# Mutating a nanobody against an Acidovorax DUF995 protein

The target was a DUF995 domain-containing protein from unclassified Acidovorax.

Target sequence: MLVPLACAAPPETKLTTAQIRAMLGGHHVTDGRHWGHEYRLDGRMERSENGRTRSGRWSVQNNKLCLLLPEVGKVSPVCFDVGRVKGGELQYRDAGSVVYEGTVIKSPSR

Starting nanobody, numbered sequentially along the chain: QVQLVESGGGLVQPGGSLRLSCVASGFTISSYNMNWFRQAPGKEREFVAGVPKGGGKTYYADSVKGRFTVSRDDAKNTVYLQMNSLKPEDTGVYYCKRFDTITLETLWGQGTQVTVSS

Modelled complex:
């Protein structure tokens, strides 16, 4: 399906709880260069940032993606709005600011 | 002491321009995503513009696109917001925000007042 050439970025479509789970479970989200998140179906996640990989957990509640990151001293989840923009990329937003933008890629079976 | 200090706010007529600065101390901004937010009286703080670490794509709220430009000068440890074609709706306290992509933690500045009125 061709996207209209109304050249401003199309409005962000905020994802629901069910949509976030379906989009992320068993998938990676990455910019292809600096960072990547792997979201496993059992709620585990792996984060890579500039060559460092850290483990955590992910969950989805109240239309937000929530990350628990014990390796960096976080004892409570940090939650983001997730939206989809033109071209199928996802944006994660913290209070409206874009903190991650990336492409969804299916993960290998593990 | 780790802090962010905004400056450059003031009173300006509609159609005018202002340039805000956010100077960081106690850390270097090169490793962080930097953002501008604003808060009008009686309203929630809202996102205005963002400049990620590494000099990548900048982001803007729809209400300011084409009028505002965010930039960073990592050598001066400073973030800027150039605001052109100002409207009364741009009135508010403007805050600088540091976001740490490793810890997912936020640091706020103290704010600088911008008033657009004839």
């Amino acid at each position: 399906m061709l996207v209209p050439l109304a050249c401003a970025a199309p409005p962000e479509t905020k994802l629901t709880t069910a949509q976030i789970r379906a989009m992320l479970g068993g998938h990676h989200v990455t910019d292809g260069r600096h960072w990547g998140h792997e979201y496993r179906l059992d709620g585990r996640m792996e984060r890579s940032e500039n060559g460092r990989t850290r483990s955590g957990r992910w969950s989805v509640q109240n239309n937000k993606l929530c990350l628990l990151l014990p390796e960096v001293g976080k004892v409570s989840p940090v939650c983001f709005d997730v939206g989809r923009v033109k071209g199928g990329e996802l944006q994660y937003r913290d209070a409206g600011s874009v903190v991650y933008e990336g492409t969804v890629i299916k993960s290998p079976s593990r | 002491q780790v802090q962010l200090v905004e400056s450059g706010g003031g009173l300006v007529q509609p159609g005018g321009s202002l340039r805000l600065s956010c100077v960081a101390s106690g850390f270097t901004i090169s490793s962080y995503n930097m953002n501008w937010f604003r808060q009008a009286p009686g309203k929630e703080r809202e996102f205005v513009a963002g400049v990620p670490k590494g000099g990548g794509k900048t982001y803007y709220a729809d209400s300011v696109k084409g009028r505002f430009t965010v930039s960073r000068d990592d050598a001066k440890n400073t973030v800027y917001l150039q605001m052109n074609s100002l409207k009364p709706e741009d009135t508010g306290v403007y805050y600088c925000k540091r976001f740490d992509t490793i810890t997912l933690e936020t640091l706020w500045g103290q704010g600088t007042q911008v008033t657009v009125s004839s």

All structures and binding effects described here were computed, not measured.

## Candidate 1: Y59L

The binder's Y59, in CDR2, rested against the target's V98 and E101 and hydrogen-bonded to the latter. Introducing Y59L sharply lowered predicted affinity, and the starting design remained the template. The model could not place the mutant reliably, so any explanation is tentative, but leucine has no way to replace that hydrogen bond.

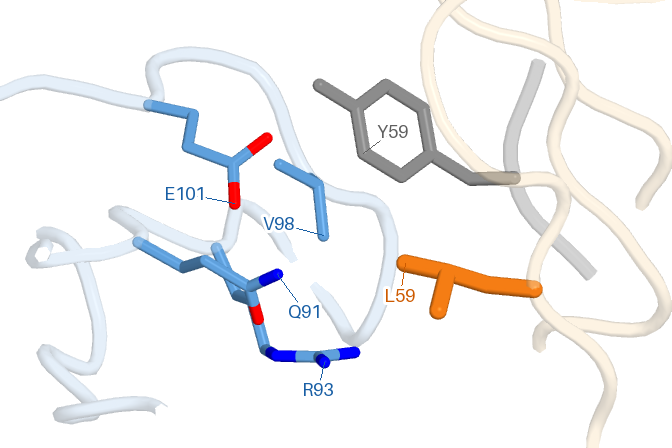
Y59L, with the old side chain in gray, the new one in orange and target residues Q91, R93, V98 and E101 in blue. In every panel, a dashed line is a polar contact in that particular model; the description keeps to bonds found in a majority of the models.

## Candidate 2: T101N

In CDR3, T101 made backbone hydrogen bonds to the target's R47 and Y100 and also bonded to its E49. T101N improved predicted affinity and became the template.

Asparagine kept the backbone bonds, lay against target Y100 and added hydrogen bonds to that residue and the backbone of target V99. Its amide can both donate and accept, and the new bonds probably outweighed the contacts that it and binder I102 lost with E49.

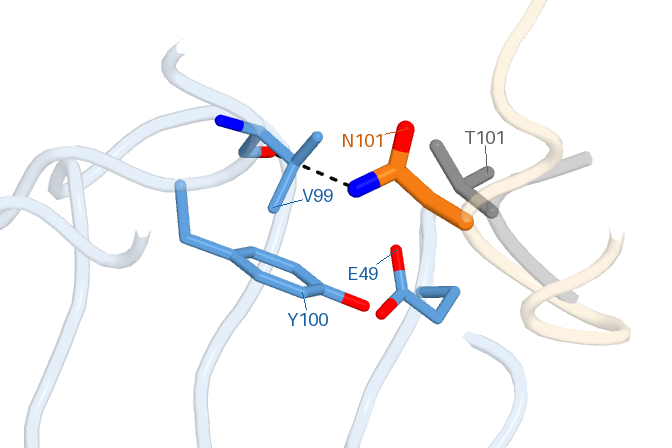
T101N with target residues E49, V99 and Y100.

## Candidate 3: K57R

CDR2's K57 formed a salt bridge with the target's E101. When K57R was modeled, the complex was about as stable as before, and the template stayed. Arginine preserved the charge and the bridge. A separate bridge, from binder E105 to target K74, disappeared at no evident cost.

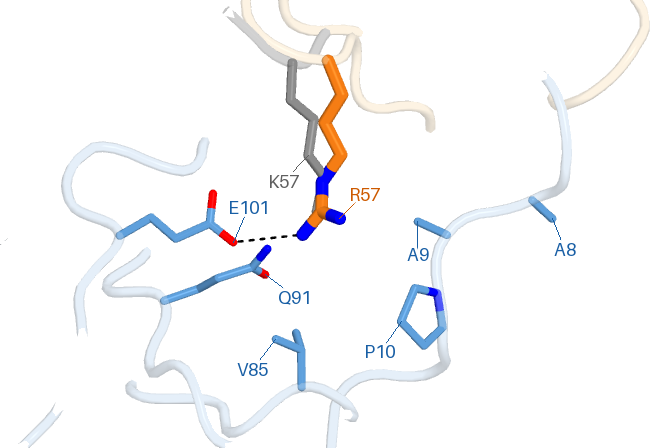
K57R with target residues including V85, Q91 and E101.

## Candidate 4: Y59L

Y59L was next tried alongside N101, where the tyrosine still touched target V98 and bonded to target E101. It cut predicted affinity steeply and was dropped. Leucine made no lasting contact, and binder K57 lost its bridge to E101, suggesting that the tyrosine also helped hold its neighbor in place.

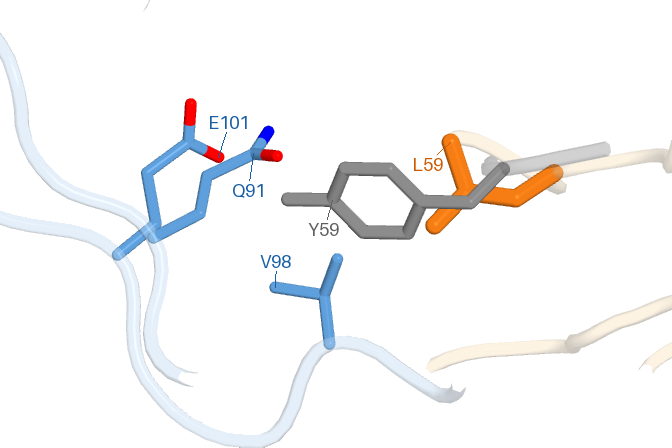
Y59L with target residues Q91, V98 and E101.

## Candidate 5: N101S

The binder's N101 hydrogen-bonded to the target's R47, V99 and Y100. Predicted affinity was much weaker with N101S, so asparagine stayed.

Serine retained the backbone bonds and still lay against Y100, which binder L104 now touched too. However, the two hydrogen bonds that asparagine had added were gone. Like the original threonine, serine was probably too short to make them.

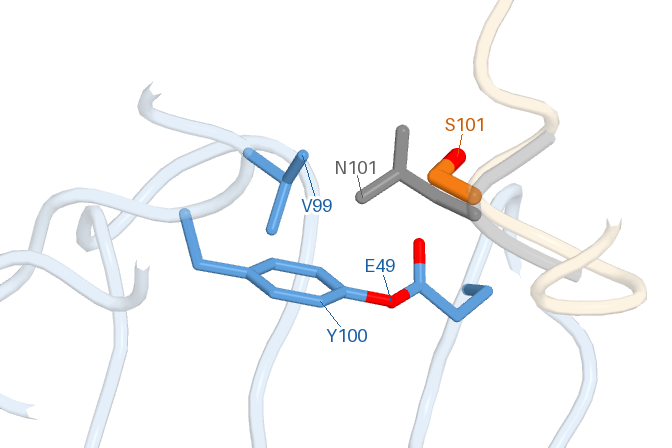
N101S with target residues E49, V99 and Y100.

## Candidate 6: Y59I

Y59I put a branched hydrocarbon in place of the tyrosine that met target V98 and E101. The modeled complex was strongly destabilized, and the mutation was discarded. As with leucine, the position lost its hold on the target and binder K57's salt bridge broke. Hydrophobicity alone apparently could not stand in for a polar tip that reached E101.

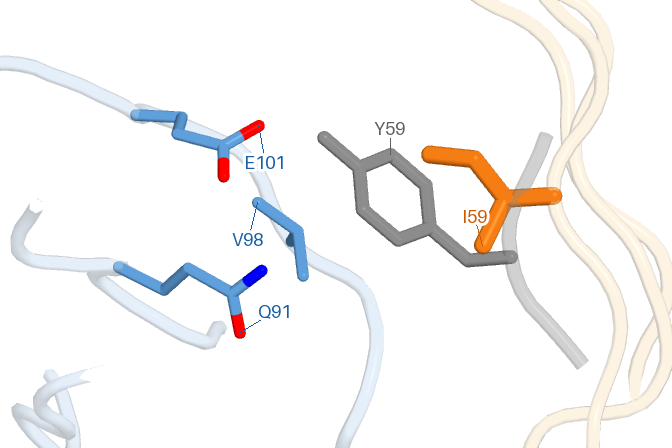
Y59I with target residues Q91, V98 and E101.

## Candidate 7: F99Y

CDR3's F99 nestled against the target's F80, D94 and V99. Introducing F99Y greatly lowered predicted affinity, leaving the template unchanged.

Tyrosine touched only V99. The binder's K97 also lost its salt bridge and hydrogen bond to D94, and its N35 lost contact with target S97. The site may have been too snug for an extra hydroxyl, which could have shifted the surrounding interface.

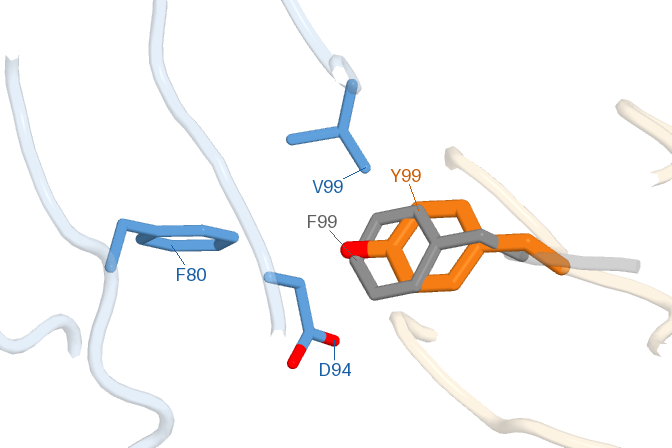
F99Y with target residues F80, D94 and V99.

## Candidate 8: N101Y

N101Y replaced the small amide beside target V99 and Y100 with an aromatic ring. It weakened predicted binding severely and was not kept. No trustworthy arrangement of the complex emerged, so contacts could not explain the result, though the ring may simply have been too bulky.

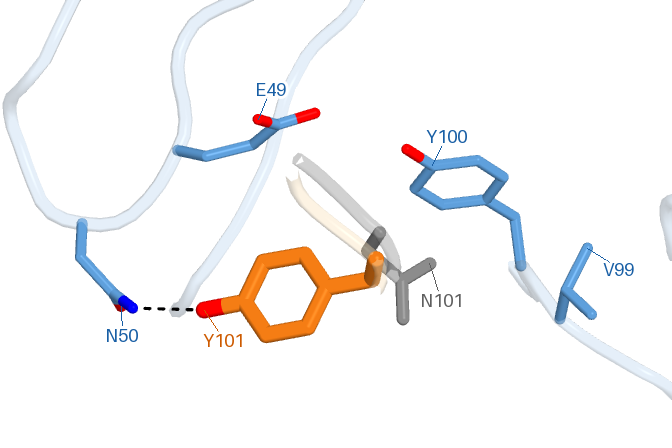
N101Y with target residues E49, N50, V99 and Y100.

## Candidate 9: L104M

CDR3's L104 sat in a hydrophobic patch formed by the target's L67, L69, V78 and F80. When L104M was modeled, the complex was stabilized, and this candidate became the template, carrying T101N/L104M.

Methionine gave up L67 but kept the other three and reached target Y100, while binder I102 regained contact with target E49. A flexible, unbranched side chain plausibly followed the shape of the patch better.

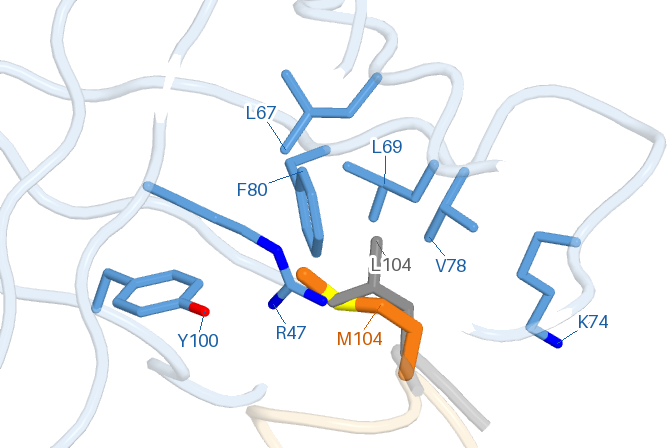
L104M with target residues including L67, L69, V78, F80 and Y100.

## Candidate 10: I102D

I102, also in CDR3, leaned on the target's E49 and bonded through its backbone to the target's R47. Introducing I102D kept predicted affinity about level, so isoleucine stayed.

Aspartate retained the backbone bond and formed salt bridges with target R52 and R54, and binder M104 gained a backbone bond to target K74. Surface salt bridges often barely repay the cost of shedding water, which may explain why they brought no net gain.

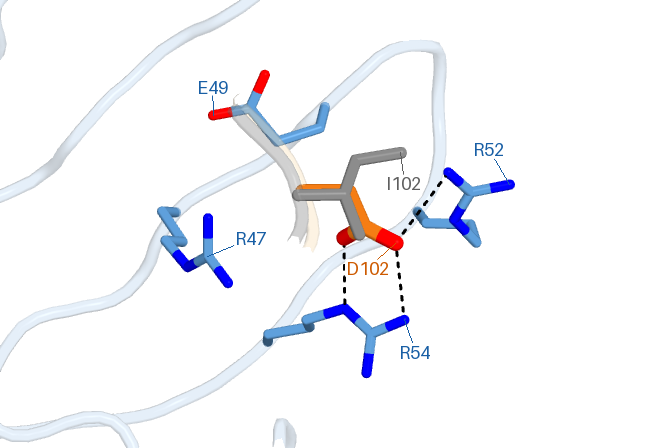
I102D with target residues R47, E49, R52 and R54.

## Candidate 11: K57R

In this template, K57 touched the target's A9 as well as pairing with its E101. K57R left predicted affinity essentially as it was and was set aside. The E101 bridge survived, while the A9 contact and the bridge from binder E105 to target K74 were lost, suggesting that neither mattered much.

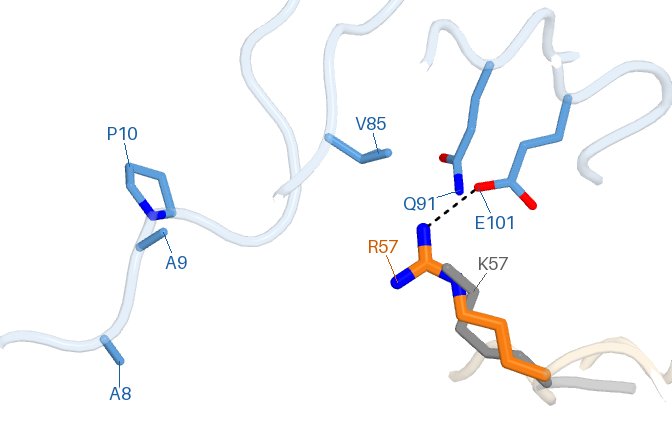
K57R with target residues including A9, Q91 and E101.

## Candidate 12: F99I

F99I exchanged the ring lying against target F80, D94 and V99 for a smaller, branched side chain. The modeled complex was far less stable, so phenylalanine remained. Isoleucine only grazed V99, and binder N35 and K97 lost the same contacts as with tyrosine. The site seemed to need phenylalanine's particular shape.

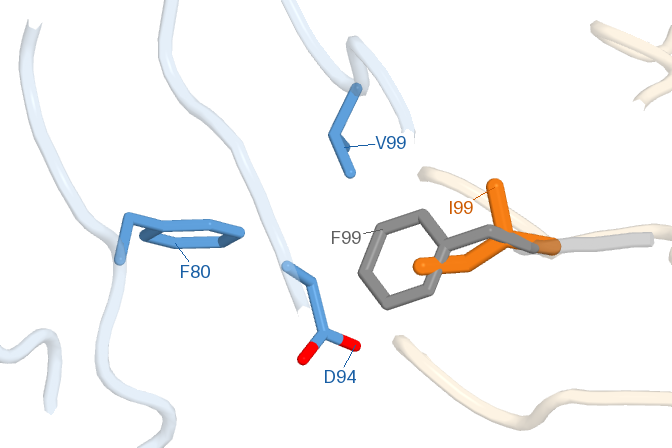
F99I with target residues F80, D94 and V99.

## Candidate 13: K53E

CDR2's K53 had paired with target E49 in the starting design, but now only brushed target H34. Introducing K53E barely changed predicted affinity, and the template stood. Glutamate found no consistent partner, so the position was probably too peripheral for a charge reversal to matter.

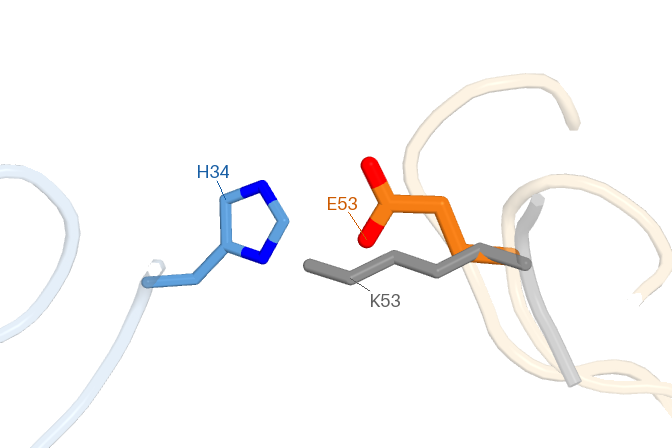
K53E with target residue H34.

## Candidate 14: Y59R

Here Y59 touched the target's A9 and V98 and hydrogen-bonded to its E101. Predicted affinity held roughly steady with Y59R, and tyrosine was retained.

Arginine lost A9 but still lay along V98 and formed a salt bridge with E101. Set beside leucine and isoleucine, this suggested that the position needed length and a polar end more than an aromatic ring.

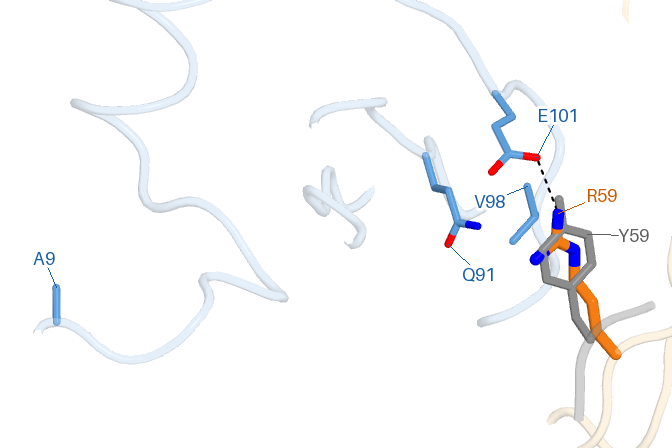
Y59R with target residues A9, Q91, V98 and E101.

## Candidate 15: N33D

N33, in CDR1, made only glancing contact with the target's V98 and V99. When N33D was modeled, the complex was destabilized, so the mutation was dropped. Aspartate's contacts were equally faint and did not explain the loss, although a negative charge might be unwelcome beside two valines.

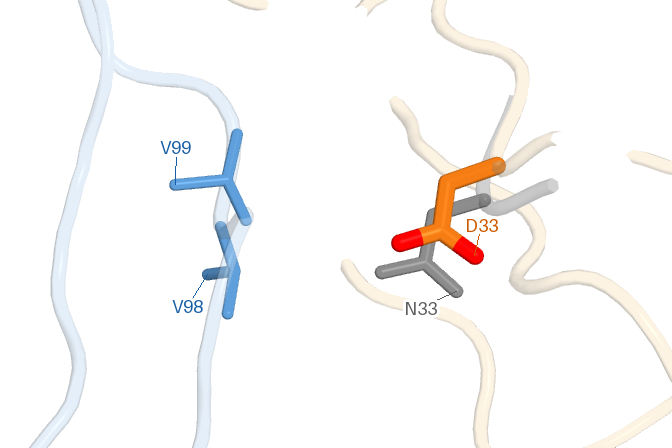
N33D with target residues V98 and V99.

## Candidate 16: P52K

CDR2's P52 had no persistent contact with the target. Introducing P52K raised predicted affinity, and the mutation joined T101N and L104M in the template. Lysine formed a salt bridge with target E101, which binder K57 and Y59 already engaged. That added attraction was the likely benefit, though removing proline may also have loosened the loop.

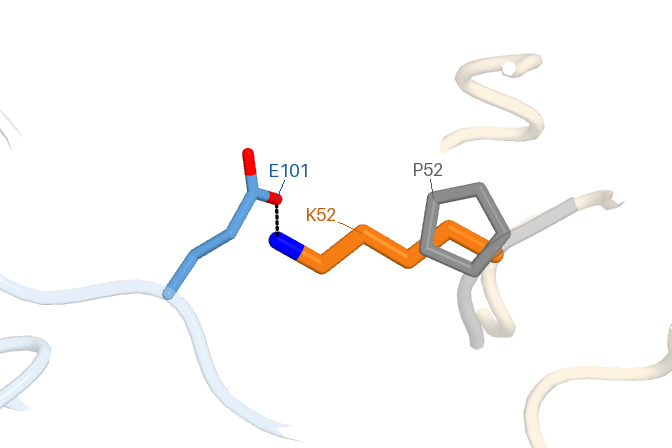
P52K with target residue E101.

## Candidate 17: I102R

I102 still touched target E49 and made its backbone bond to target R47. I102R left predicted affinity about the same and was not adopted. Arginine lost the E49 contact and kept only the backbone bond. Since both charges were tolerated here, the main chain probably mattered more than the side chain.

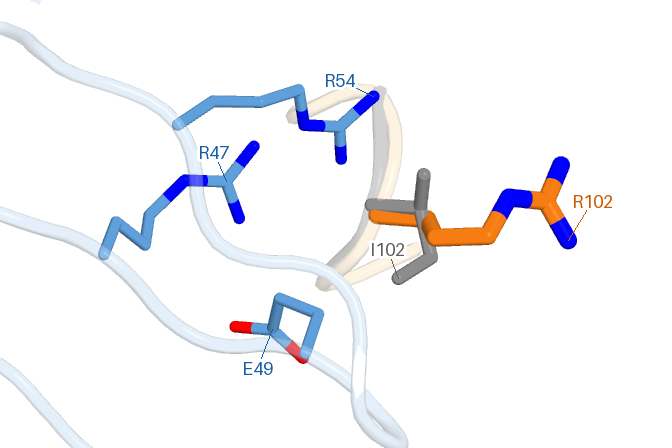
I102R with target residues R47, E49 and R54.

## Candidate 18: F99I

F99I was also tried with K52 present, where phenylalanine still met target F80, D94 and V99. The modeled complex was heavily destabilized, and the template stayed. Isoleucine reached only V99, binder N35 came away from target S97, and binder K97 lost its hydrogen bonds to D94 and S97. Once more, the ring appeared to support its neighbors.

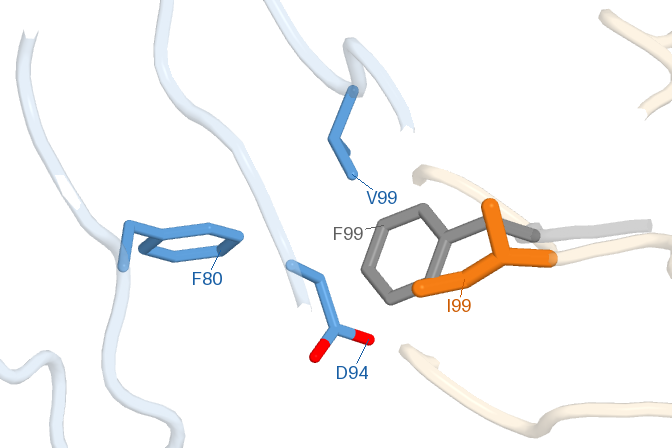
F99I with target residues F80, D94 and V99.

## Candidate 19: K57A

K57A removed one of two binder lysines bridging to target E101. Introducing it left predicted affinity about unchanged, and lysine was kept. Alanine made no regular contact, so the bridge appeared dispensable, perhaps because binder K52 and Y59 could satisfy the glutamate between them.

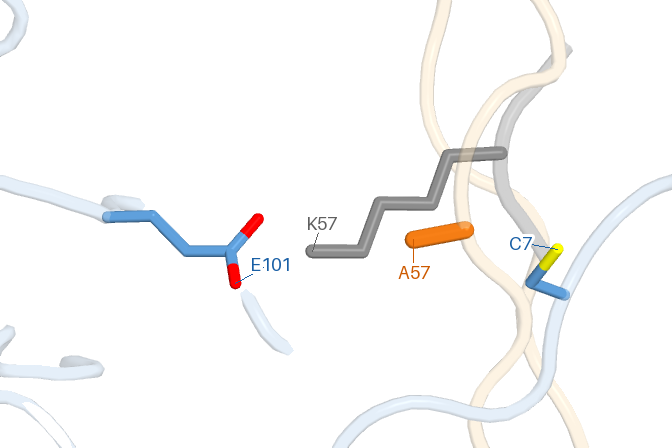
K57A with target residues C7 and E101.

## The final design: P52K/T101N/L104M

The best design carried these three mutations. It was predicted to bind far better than the starting nanobody, and its interface was modeled with confidence.

Final sequence: QVQLVESGGGLVQPGGSLRLSCVASGFTISSYNMNWFRQAPGKEREFVAGVKKGGGKTYYADSVKGRFTVSRDDAKNTVYLQMNSLKPEDTGVYYCKRFDNITMETLWGQGTQVTVSS

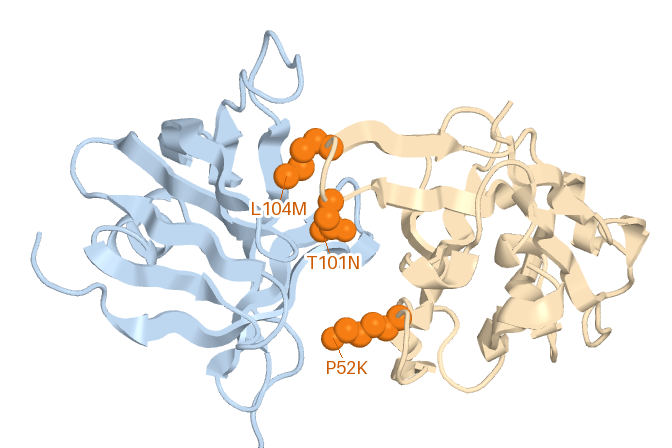
The final complex, with the target in pale blue, the binder in pale orange and the side chains that differ from the start as orange spheres.

## What this target wants from a binder

In CDR3, the predictions favored phenylalanine at position 99, against the target's F80, D94 and V99. They favored asparagine at 101, hydrogen-bonded along the target strand containing V99 and Y100, and methionine at 104, in the hydrophobic patch around target L69, V78 and F80.

In CDR2, they favored gathering around the target's E101, with lysine at 52 and a long, polar-tipped residue, tyrosine or arginine, at 59. Binder positions 53, 57 and 102 tolerated the substitutions tried.

The rest of the modeled interface centered on the target's stretch from D94 to S97, held by binder K97, N35 and the framework residues F37 and F47. None of these was mutated, so their individual importance remained untested.

The predictions argued against leucine or isoleucine at binder position 59, tyrosine or isoleucine at 99, serine or tyrosine at 101, and aspartate at 33, where asparagine bonded to the backbone of target V98 in the final model.